Nanobody design against a nucleotidyltransferase domain-containing protein from Actinomycetota

Target sequence: MRPAAVLERRRAERAGLLASARAFVARLPDALGLRAVAVFGSVARGDFNVWSDVDVLIVAEGLSDDYWSRLAALGDVPSGIEPVVWTSSEWSRQRARGNPIALEAERHGVWLVGSPEQLAV

Starting nanobody, numbered sequentially along the chain: EVQLVESGGGLVQPGGSLRLSCAASGVTFGIKAWGWFRQAPGKGREFVATHDIFDNSGRTNYADSVKGRFTISRDNAGNSVYLQMNSLRAEDTAVYYCLFLDTDDDDPFGGRFYWGQGTQVTVSS

Co-folded model of the target and the binder:
Amino acid sequence: MRPAAVLERRRAERAGLLASARAFVARLPDALGLRAVAVFGSVARGDFNVWSDVDVLIVAEGLSDDYWSRLAALGDVPSGIEPVVWTSSEWSRQRARGNPIALEAERHGVWLVGSPEQLAV
Amino acid sequence: EVQLVESGGGLVQPGGSLRLSCAASGVTFGIKAWGWFRQAPGKGREFVATHDIFDNSGRTNYADSVKGRFTISRDNAGNSVYLQMNSLRAEDTAVYYCLFLDTDDDDPFGGRFYWGQGTQVTVSS
């Protein structure tokens, strides 16, 4: 396989993984009160493999205090999507604590909805 | 990185039993919650059973459709989760996914969920 064909395949693979995250976000219930969404982790950094899950940070306002109920409220979560679901105040707290998920999303995230600047306080 | 290995699925007749297993390795903080979800053909992924240890006694929940027939359990170390499925029905046919929450102590929102790849359970005569 030619080197250029390898790079094109890698770009197409990443684009496909990002497209799956976009499709998932498009189906999220309006009741969540969505503020922001970022793809983070290996797909966002570009160091994924074909087996990698797509890590998706969701920041929303209408979330339950119960994290199982929170996951259920997402509706269908496609195979290979790994959601992290935070309120705006949880985002602020986790960022202030130096939580690696928050720091990675800020540094390397592909923001599908909103931006880290819009969440900054 | 966290690795999840599911096993125990297969083909079984109505009224039969299966025991699903899921083992985790490479966790960062420590597993504080365990779950099983399932997805039938053409349907969304649905809750089956969950357990967590964020309060003193732990908390276990089951979907109404499986109460009394399914039992979630874990090993002492918390690195494996099991689903004992009894009195299986055709409507239990689905891909079953284990789920682990790896998080710091008292903060269920500080960590990350990890999903298994899924194991097929088929209930058919």

All structures and outcomes here come from a structural model, so they are plausible predictions that no experiment has checked.

The first round tests Phe109Leu in the binder's CDR3. Phe109 packs against the target's Tyr67, Arg70 and Glu90 and forms backbone hydrogen bonds with Trp86 and Gln94. The variant is expected to bind about as well as the starting design, which remains the baseline. The model cannot place it with confidence, so this is only tentative evidence that the ring is dispensable.

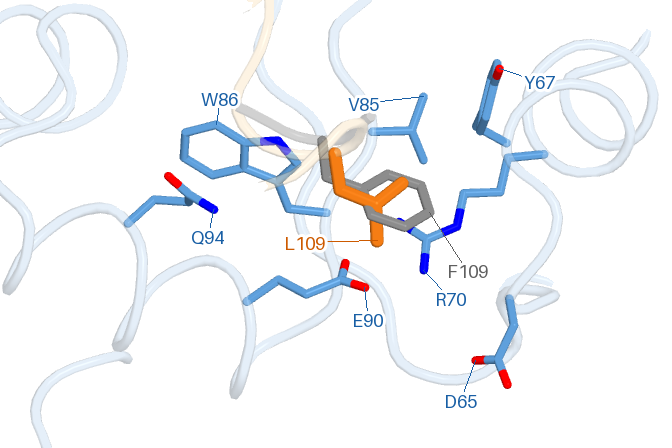
Phe109Leu near the target's Tyr67, Arg70, Trp86 and Glu90, with the old side chain gray, the new one orange and target residues blue. Throughout, dashed lines are the polar contacts of just the one model drawn; a bond that most other predictions lack is treated as absent in the text.

Round two makes Leu101Tyr, also in CDR3, where the leucine rests on the target's Tyr67. The result is expected to be a stronger binder and becomes the baseline. Tyr101 keeps the same partner, while the binder's Phe109 gains packing with the target's Asp65 and loses its backbone bond to Gln94. A broad aromatic ring probably covers the target's tyrosine better than leucine does.

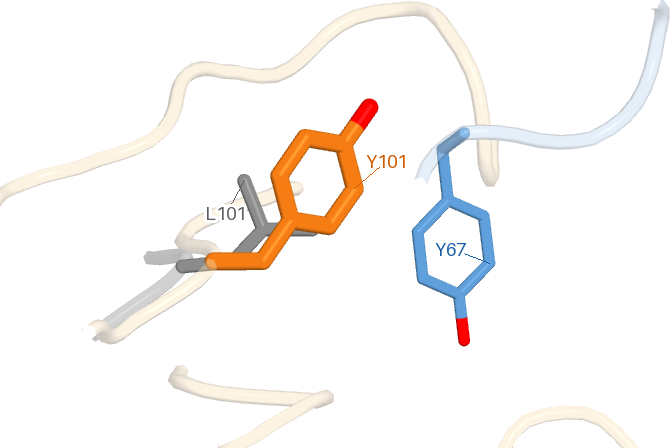
Leu101Tyr beside the target's Tyr67.

Phe54Ile replaces a CDR2 residue that also lies against the target's Tyr67. No real change in binding is expected, and the baseline stays. Ile54 preserves the contact, which suggests that a nonpolar side chain can serve here without being aromatic.

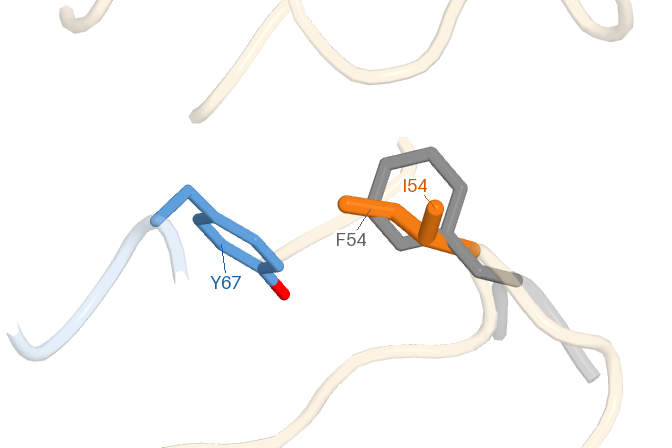
Phe54Ile beside the target's Tyr67.

In CDR1, Ala33Gly removes a methyl group from a residue that touches the target's helical Tyr67 and Trp68. This design is expected to be neither a stronger nor a weaker binder, so it is not kept. Gly33 only grazes the two rings, but the binder's Lys32 gains a backbone hydrogen bond to Tyr67, and its Trp115 now meets the target's Glu82. These gains may offset the lost packing.

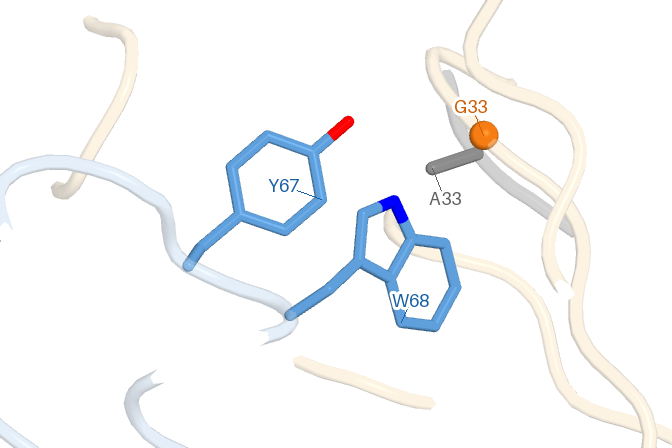
Ala33Gly with the target's Tyr67 and Trp68.

The next substitution is Leu99Phe, at a CDR3 leucine that packs against the target's Trp68 and Leu71. A much weaker binder is expected, and Leu99 stays. The variant has no reliable modelled pose, so the cause is uncertain. Both side chains are hydrophobic, which points to shape: the larger, rigid ring may not fit where leucine does.

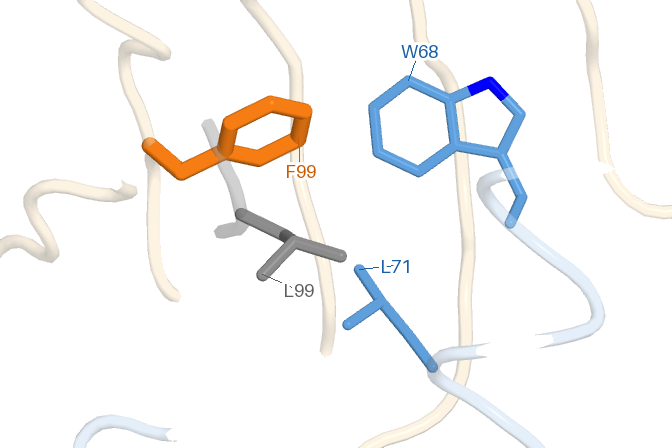
Leu99Phe with the target's Trp68 and Leu71.

Tyr101Asp exchanges the binder's ring on the target's Tyr67 for a short acidic side chain. The design is expected to be a far weaker binder than the baseline and is dropped. There is no dependable pose to inspect. Aspartate offers little surface for packing, however, and burying its charge against an aromatic ring would probably cost hydration with nothing in return.

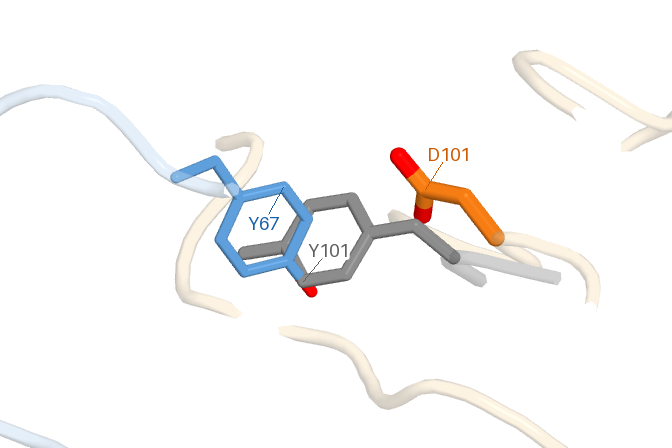
Tyr101Asp beside the target's Tyr67.

Round seven introduces Asp104Tyr in CDR3, where the aspartate makes only glancing contact with the target's Arg97. This variant is expected to be a much stronger binder, and it takes over as the baseline. Tyr104 packs against the target's Arg97 and Asn99, where a helix gives way to a loop, and the binder's Asp106 gains a salt bridge to Arg97. The longer side chain seems to reach surface that aspartate could not use, and it may steady the arginine for pairing with Asp106.

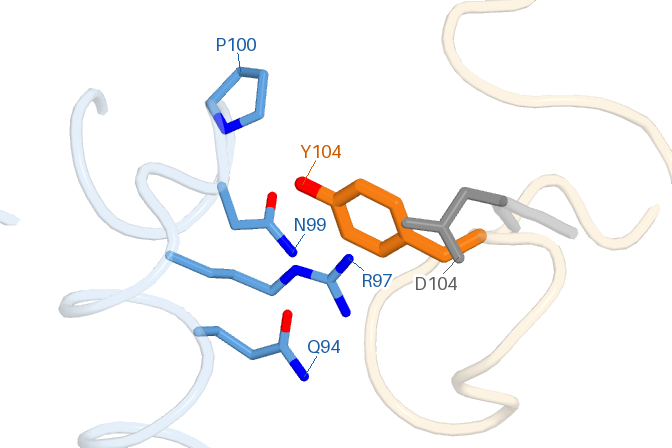
Asp104Tyr with the target's Gln94, Arg97, Asn99 and Pro100.

Phe109Ser puts a small polar residue in place of a binder ring that now touches the target's Asp65, Asp66, Tyr67, Arg70 and Glu90, with a backbone bond to Trp86. Binding is expected to be essentially unchanged, and Phe109 is retained. Ser109 packs only against Glu90 and hydrogen bonds to Gln94. The binder's Leu99 gains contact with the target's Leu71, as does its Tyr104 with Gly98 and Pro100. Meanwhile, the binder's Asp52 loses its hold on Tyr67 and Trp68, and its Arg59 loses a salt bridge to the target's Asp66. These shifts may roughly cancel.

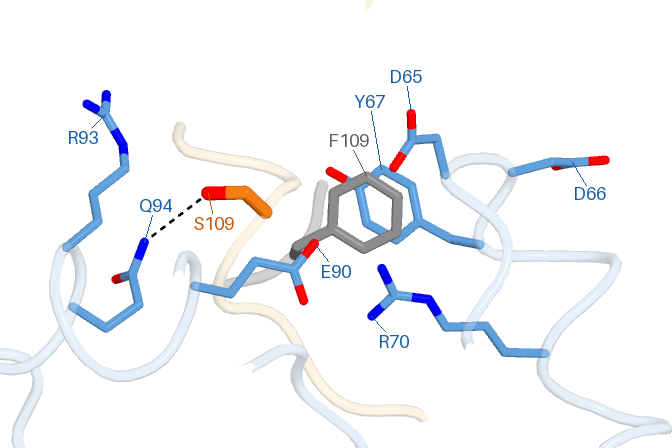
Phe109Ser among the target's Tyr67, Arg70, Glu90 and Gln94.

With Phe113Leu, the change falls on a CDR3 ring that lies across the target's Tyr67, Trp68 and Leu71. The variant is expected to be a comparable binder, leaving the baseline in place. Leu113 just brushes the target's Tyr67, Leu71 and Glu82. The binder also loses contacts from Phe29 to Pro100 and from Ala33 and Asp52 to Tyr67. The thinner interface does not explain why the prediction holds steady.

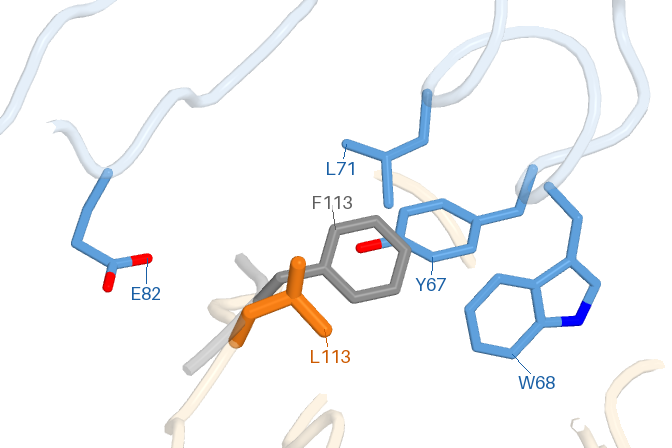
Phe113Leu with the target's Tyr67, Trp68, Leu71 and Glu82.

Gly111Asn adds a side chain to a CDR3 residue that lightly touches the target's Val84, Trp86 and Ile101. The expected result is a far weaker binder, so the glycine stays. The model settles on no trustworthy pose. A polar amide may crowd this nonpolar surface, or the loop may need a backbone conformation that glycine adopts more easily.

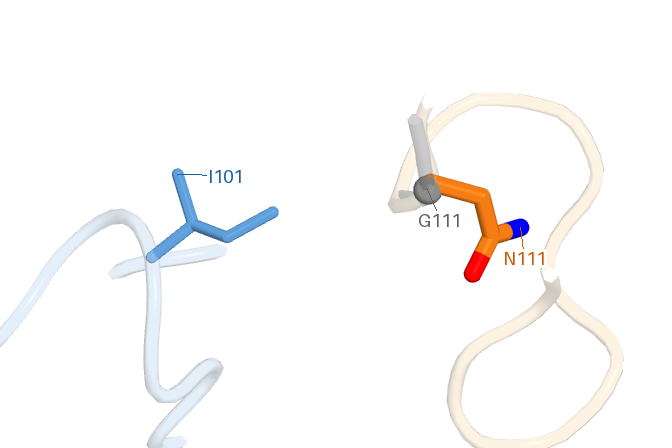
Gly111Asn near the target's Ile101.

Round eleven tests Ser57Arg in CDR2, at a serine with no consistent target contact. The design is expected to be a stronger binder and is carried forward as the baseline. Arg57 makes no lasting contact either, and the binder's Phe54 stops packing against the target's Tyr67. The contacts do not account for the gain, though an indirect effect on loop shape or overall charge is possible.

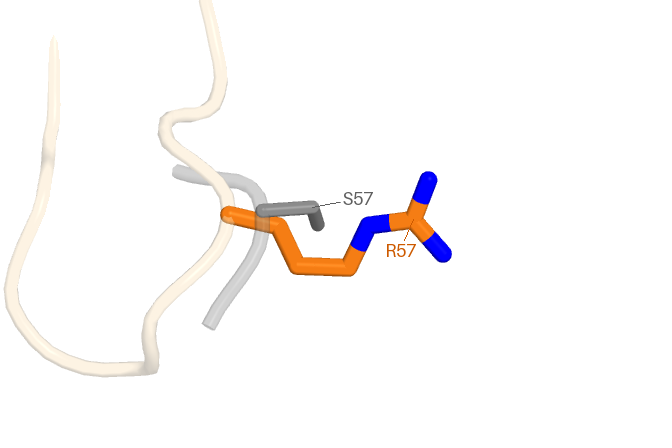
Ser57Arg, with no target residue close enough to be drawn.

Tyr104Phe removes just the hydroxyl from the binder ring that sits against the target's Arg97 and Asn99. A much weaker binder is expected, and the substitution is rejected. Phe104 packs against the same residues, and the binder's Phe54 returns to the target's Tyr67. The comparison points to the hydroxyl, which may suit these polar surroundings better than a bare ring, but no specific hydrogen bond appears to explain so large an effect.

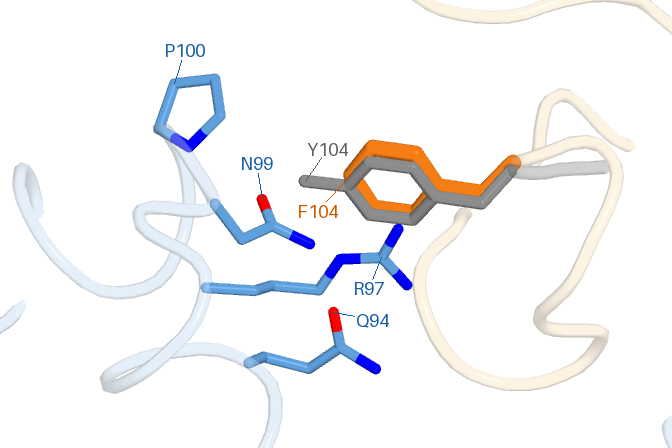
Tyr104Phe with the target's Gln94, Arg97, Asn99 and Pro100.

Asp107Asn neutralizes a CDR3 residue that forms salt bridges with the target's Arg93 and Arg97 and a hydrogen bond with Gln94, all on one helix. The variant is expected to be a far weaker binder, and Asp107 remains. Asn107 merely skims Arg93 and Gln94. The binder's Tyr104 and Asp106 both lose Arg97, and its Asp52 no longer hydrogen bonds to the target's Trp68. New packing by the binder's Phe37, Phe54 and Tyr104 does not make up for this. Since asparagine is nearly the same size as aspartate, the negative charge is probably what holds this group of contacts together.

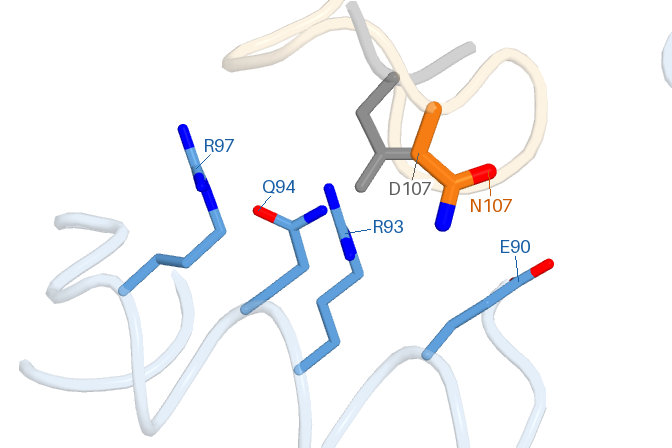
Asp107Asn with the target's Glu90, Arg93, Gln94 and Arg97.

The next round makes Phe109Thr. In this baseline, the binder's Phe109 packs against the target's Asp65, Asp66, Tyr67, Arg70 and Glu90, with backbone bonds to Trp86 and Gln94. Threonine is expected to give a much weaker binder and is not adopted. Thr109 touches Glu90 and hydrogen bonds to Arg93, while the binder's Tyr104 and Asp106 let go of Arg97 and its Asp52 loses the bond to Trp68. The binder's Glu1 also comes close to the target's like-charged Asp53. Loss of the ring is an insufficient explanation, since leucine and serine were tolerated on earlier baselines. Threonine's branch next to the backbone may disturb the loop, although the different baselines cloud the comparison.

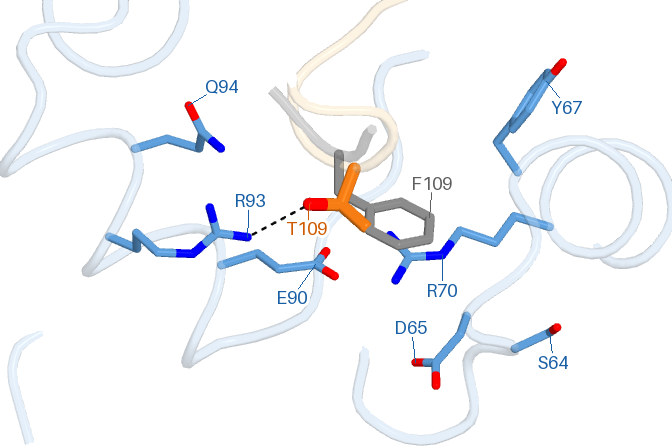
Phe109Thr among the target's Tyr67, Arg70, Glu90, Arg93 and Gln94.

Phe113Ile returns to the binder ring that covers the target's Tyr67, Trp68 and Leu71. This design is expected to be a weaker binder, so the baseline stands. Ile113 keeps Tyr67 and Leu71 but misses Trp68. The binder's Asp52 and Pro108 lose contact with Tyr67, while its Phe54 regains it. Leucine also missed Trp68 without a predicted penalty on an earlier baseline, so isoleucine's branching near the backbone may matter more than the missing ring.

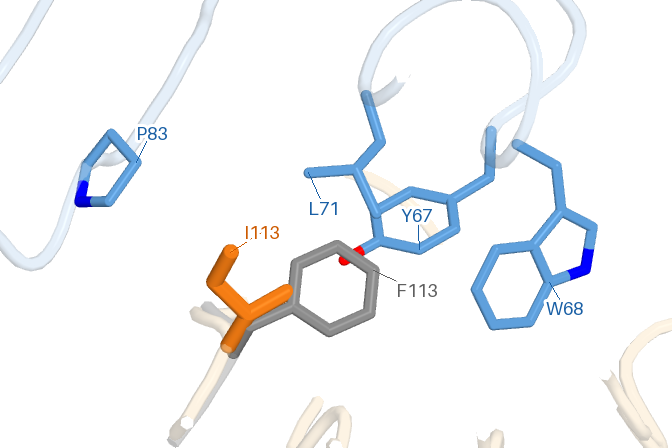
Phe113Ile with the target's Tyr67, Trp68 and Leu71.

Tyr104Thr keeps a hydroxyl but removes the ring that the binder lays against the target's Arg97 and Asn99. The outcome is expected to be a far weaker binder, and Tyr104 is kept. Thr104 hardly reaches Arg97. The binder's Asp52 again loses its bond to the target's Trp68, and its Glu1 approaches the target's Asp53. Taken with aspartate and phenylalanine, this suggests that the position needs both the reach of the ring and its polar tip.

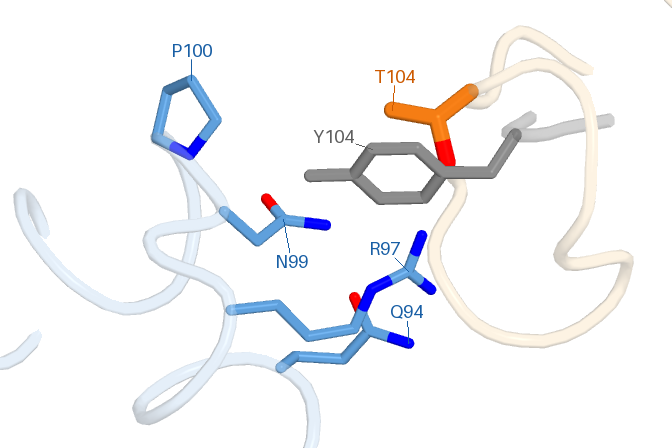
Tyr104Thr with the target's Gln94, Arg97, Asn99 and Pro100.

In Asp106Asn, the charge is removed from a CDR3 residue that forms a salt bridge with the target's Arg97. A much weaker binder is expected, and the aspartate stays. Asn106 has no stable target contact. The binder's Tyr104 picks up the target's Gly98 and Pro100, and its Phe54 regains Tyr67, but its Asp52 loses the bond to Trp68. As at position 107, a neutral amide seems unable to replace a carboxylate facing arginine.

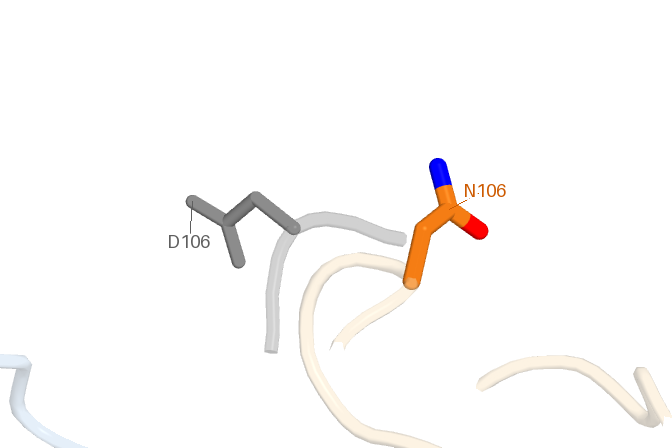
Asp106Asn, with the old binder laid onto the new pose and no target residue close enough to be drawn.

Tyr101Val places a small, branched hydrophobic residue where the binder's tyrosine packs against the target's Tyr67. The variant is expected to be a far weaker binder and is discarded. Val101 leaves Tyr67 and only grazes Trp68. The binder's Phe113 loses the target's Trp68, and its framework residue Trp115 loses Leu71, although Phe54 again meets Tyr67. Valine, like aspartate, is probably too short to reach the ring that leucine and tyrosine both touch.

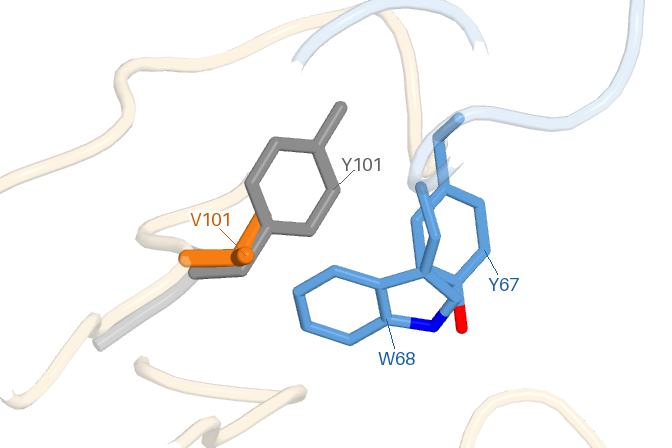
Tyr101Val with the target's Tyr67 and Trp68.

The best design overall carries Ser57Arg/Leu101Tyr/Asp104Tyr. It is expected to be a much stronger binder than the starting nanobody, and its interface is modelled with confidence.

Final sequence: EVQLVESGGGLVQPGGSLRLSCAASGVTFGIKAWGWFRQAPGKGREFVATHDIFDNRGRTNYADSVKGRFTISRDNAGNSVYLQMNSLRAEDTAVYYCLFYDTYDDDPFGGRFYWGQGTQVTVSS

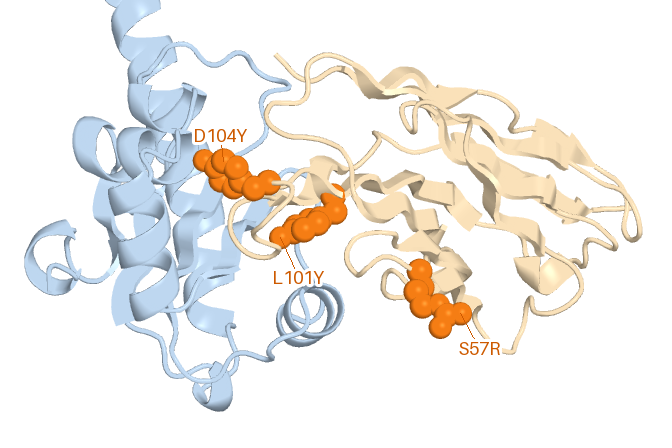
The whole final complex, with the target pale blue, the binder pale orange and the side chains changed by Ser57Arg/Leu101Tyr/Asp104Tyr as orange spheres.

The predictions favor a binder that engages two different surfaces of this target, mostly through CDR3. The first is the hydrophobic patch of the target's Tyr67, Trp68 and Leu71. Here they favor leucine over phenylalanine at binder position 99, a large side chain at 101, with tyrosine the best tried, and phenylalanine or leucine at 113. The binder's Ala33 and Phe54 each tolerate the smaller replacement tested.

The second is the polar stretch formed by the target's Arg93, Gln94, Arg97 and Asn99. It calls for negative charges at binder positions 106 and 107 and for tyrosine, hydroxyl included, at 104. The binder's Phe109 spans the two surfaces but appears replaceable by serine and, less certainly, by leucine. Arginine is favored at binder position 57 for reasons the contacts do not reveal. The binder's Asp52, which hydrogen bonds to Tyr67 and Trp68, and its Arg112, which pairs with the target's Asp55, were never varied, so their importance is untested.

The predictions argue against short side chains at binder positions 101 and 104, neutralizing Asp106 or Asp107, and adding bulk at Leu99 or Gly111. They also disfavor threonine at 109 and isoleucine at 113, both of which branch close to the CDR3 backbone.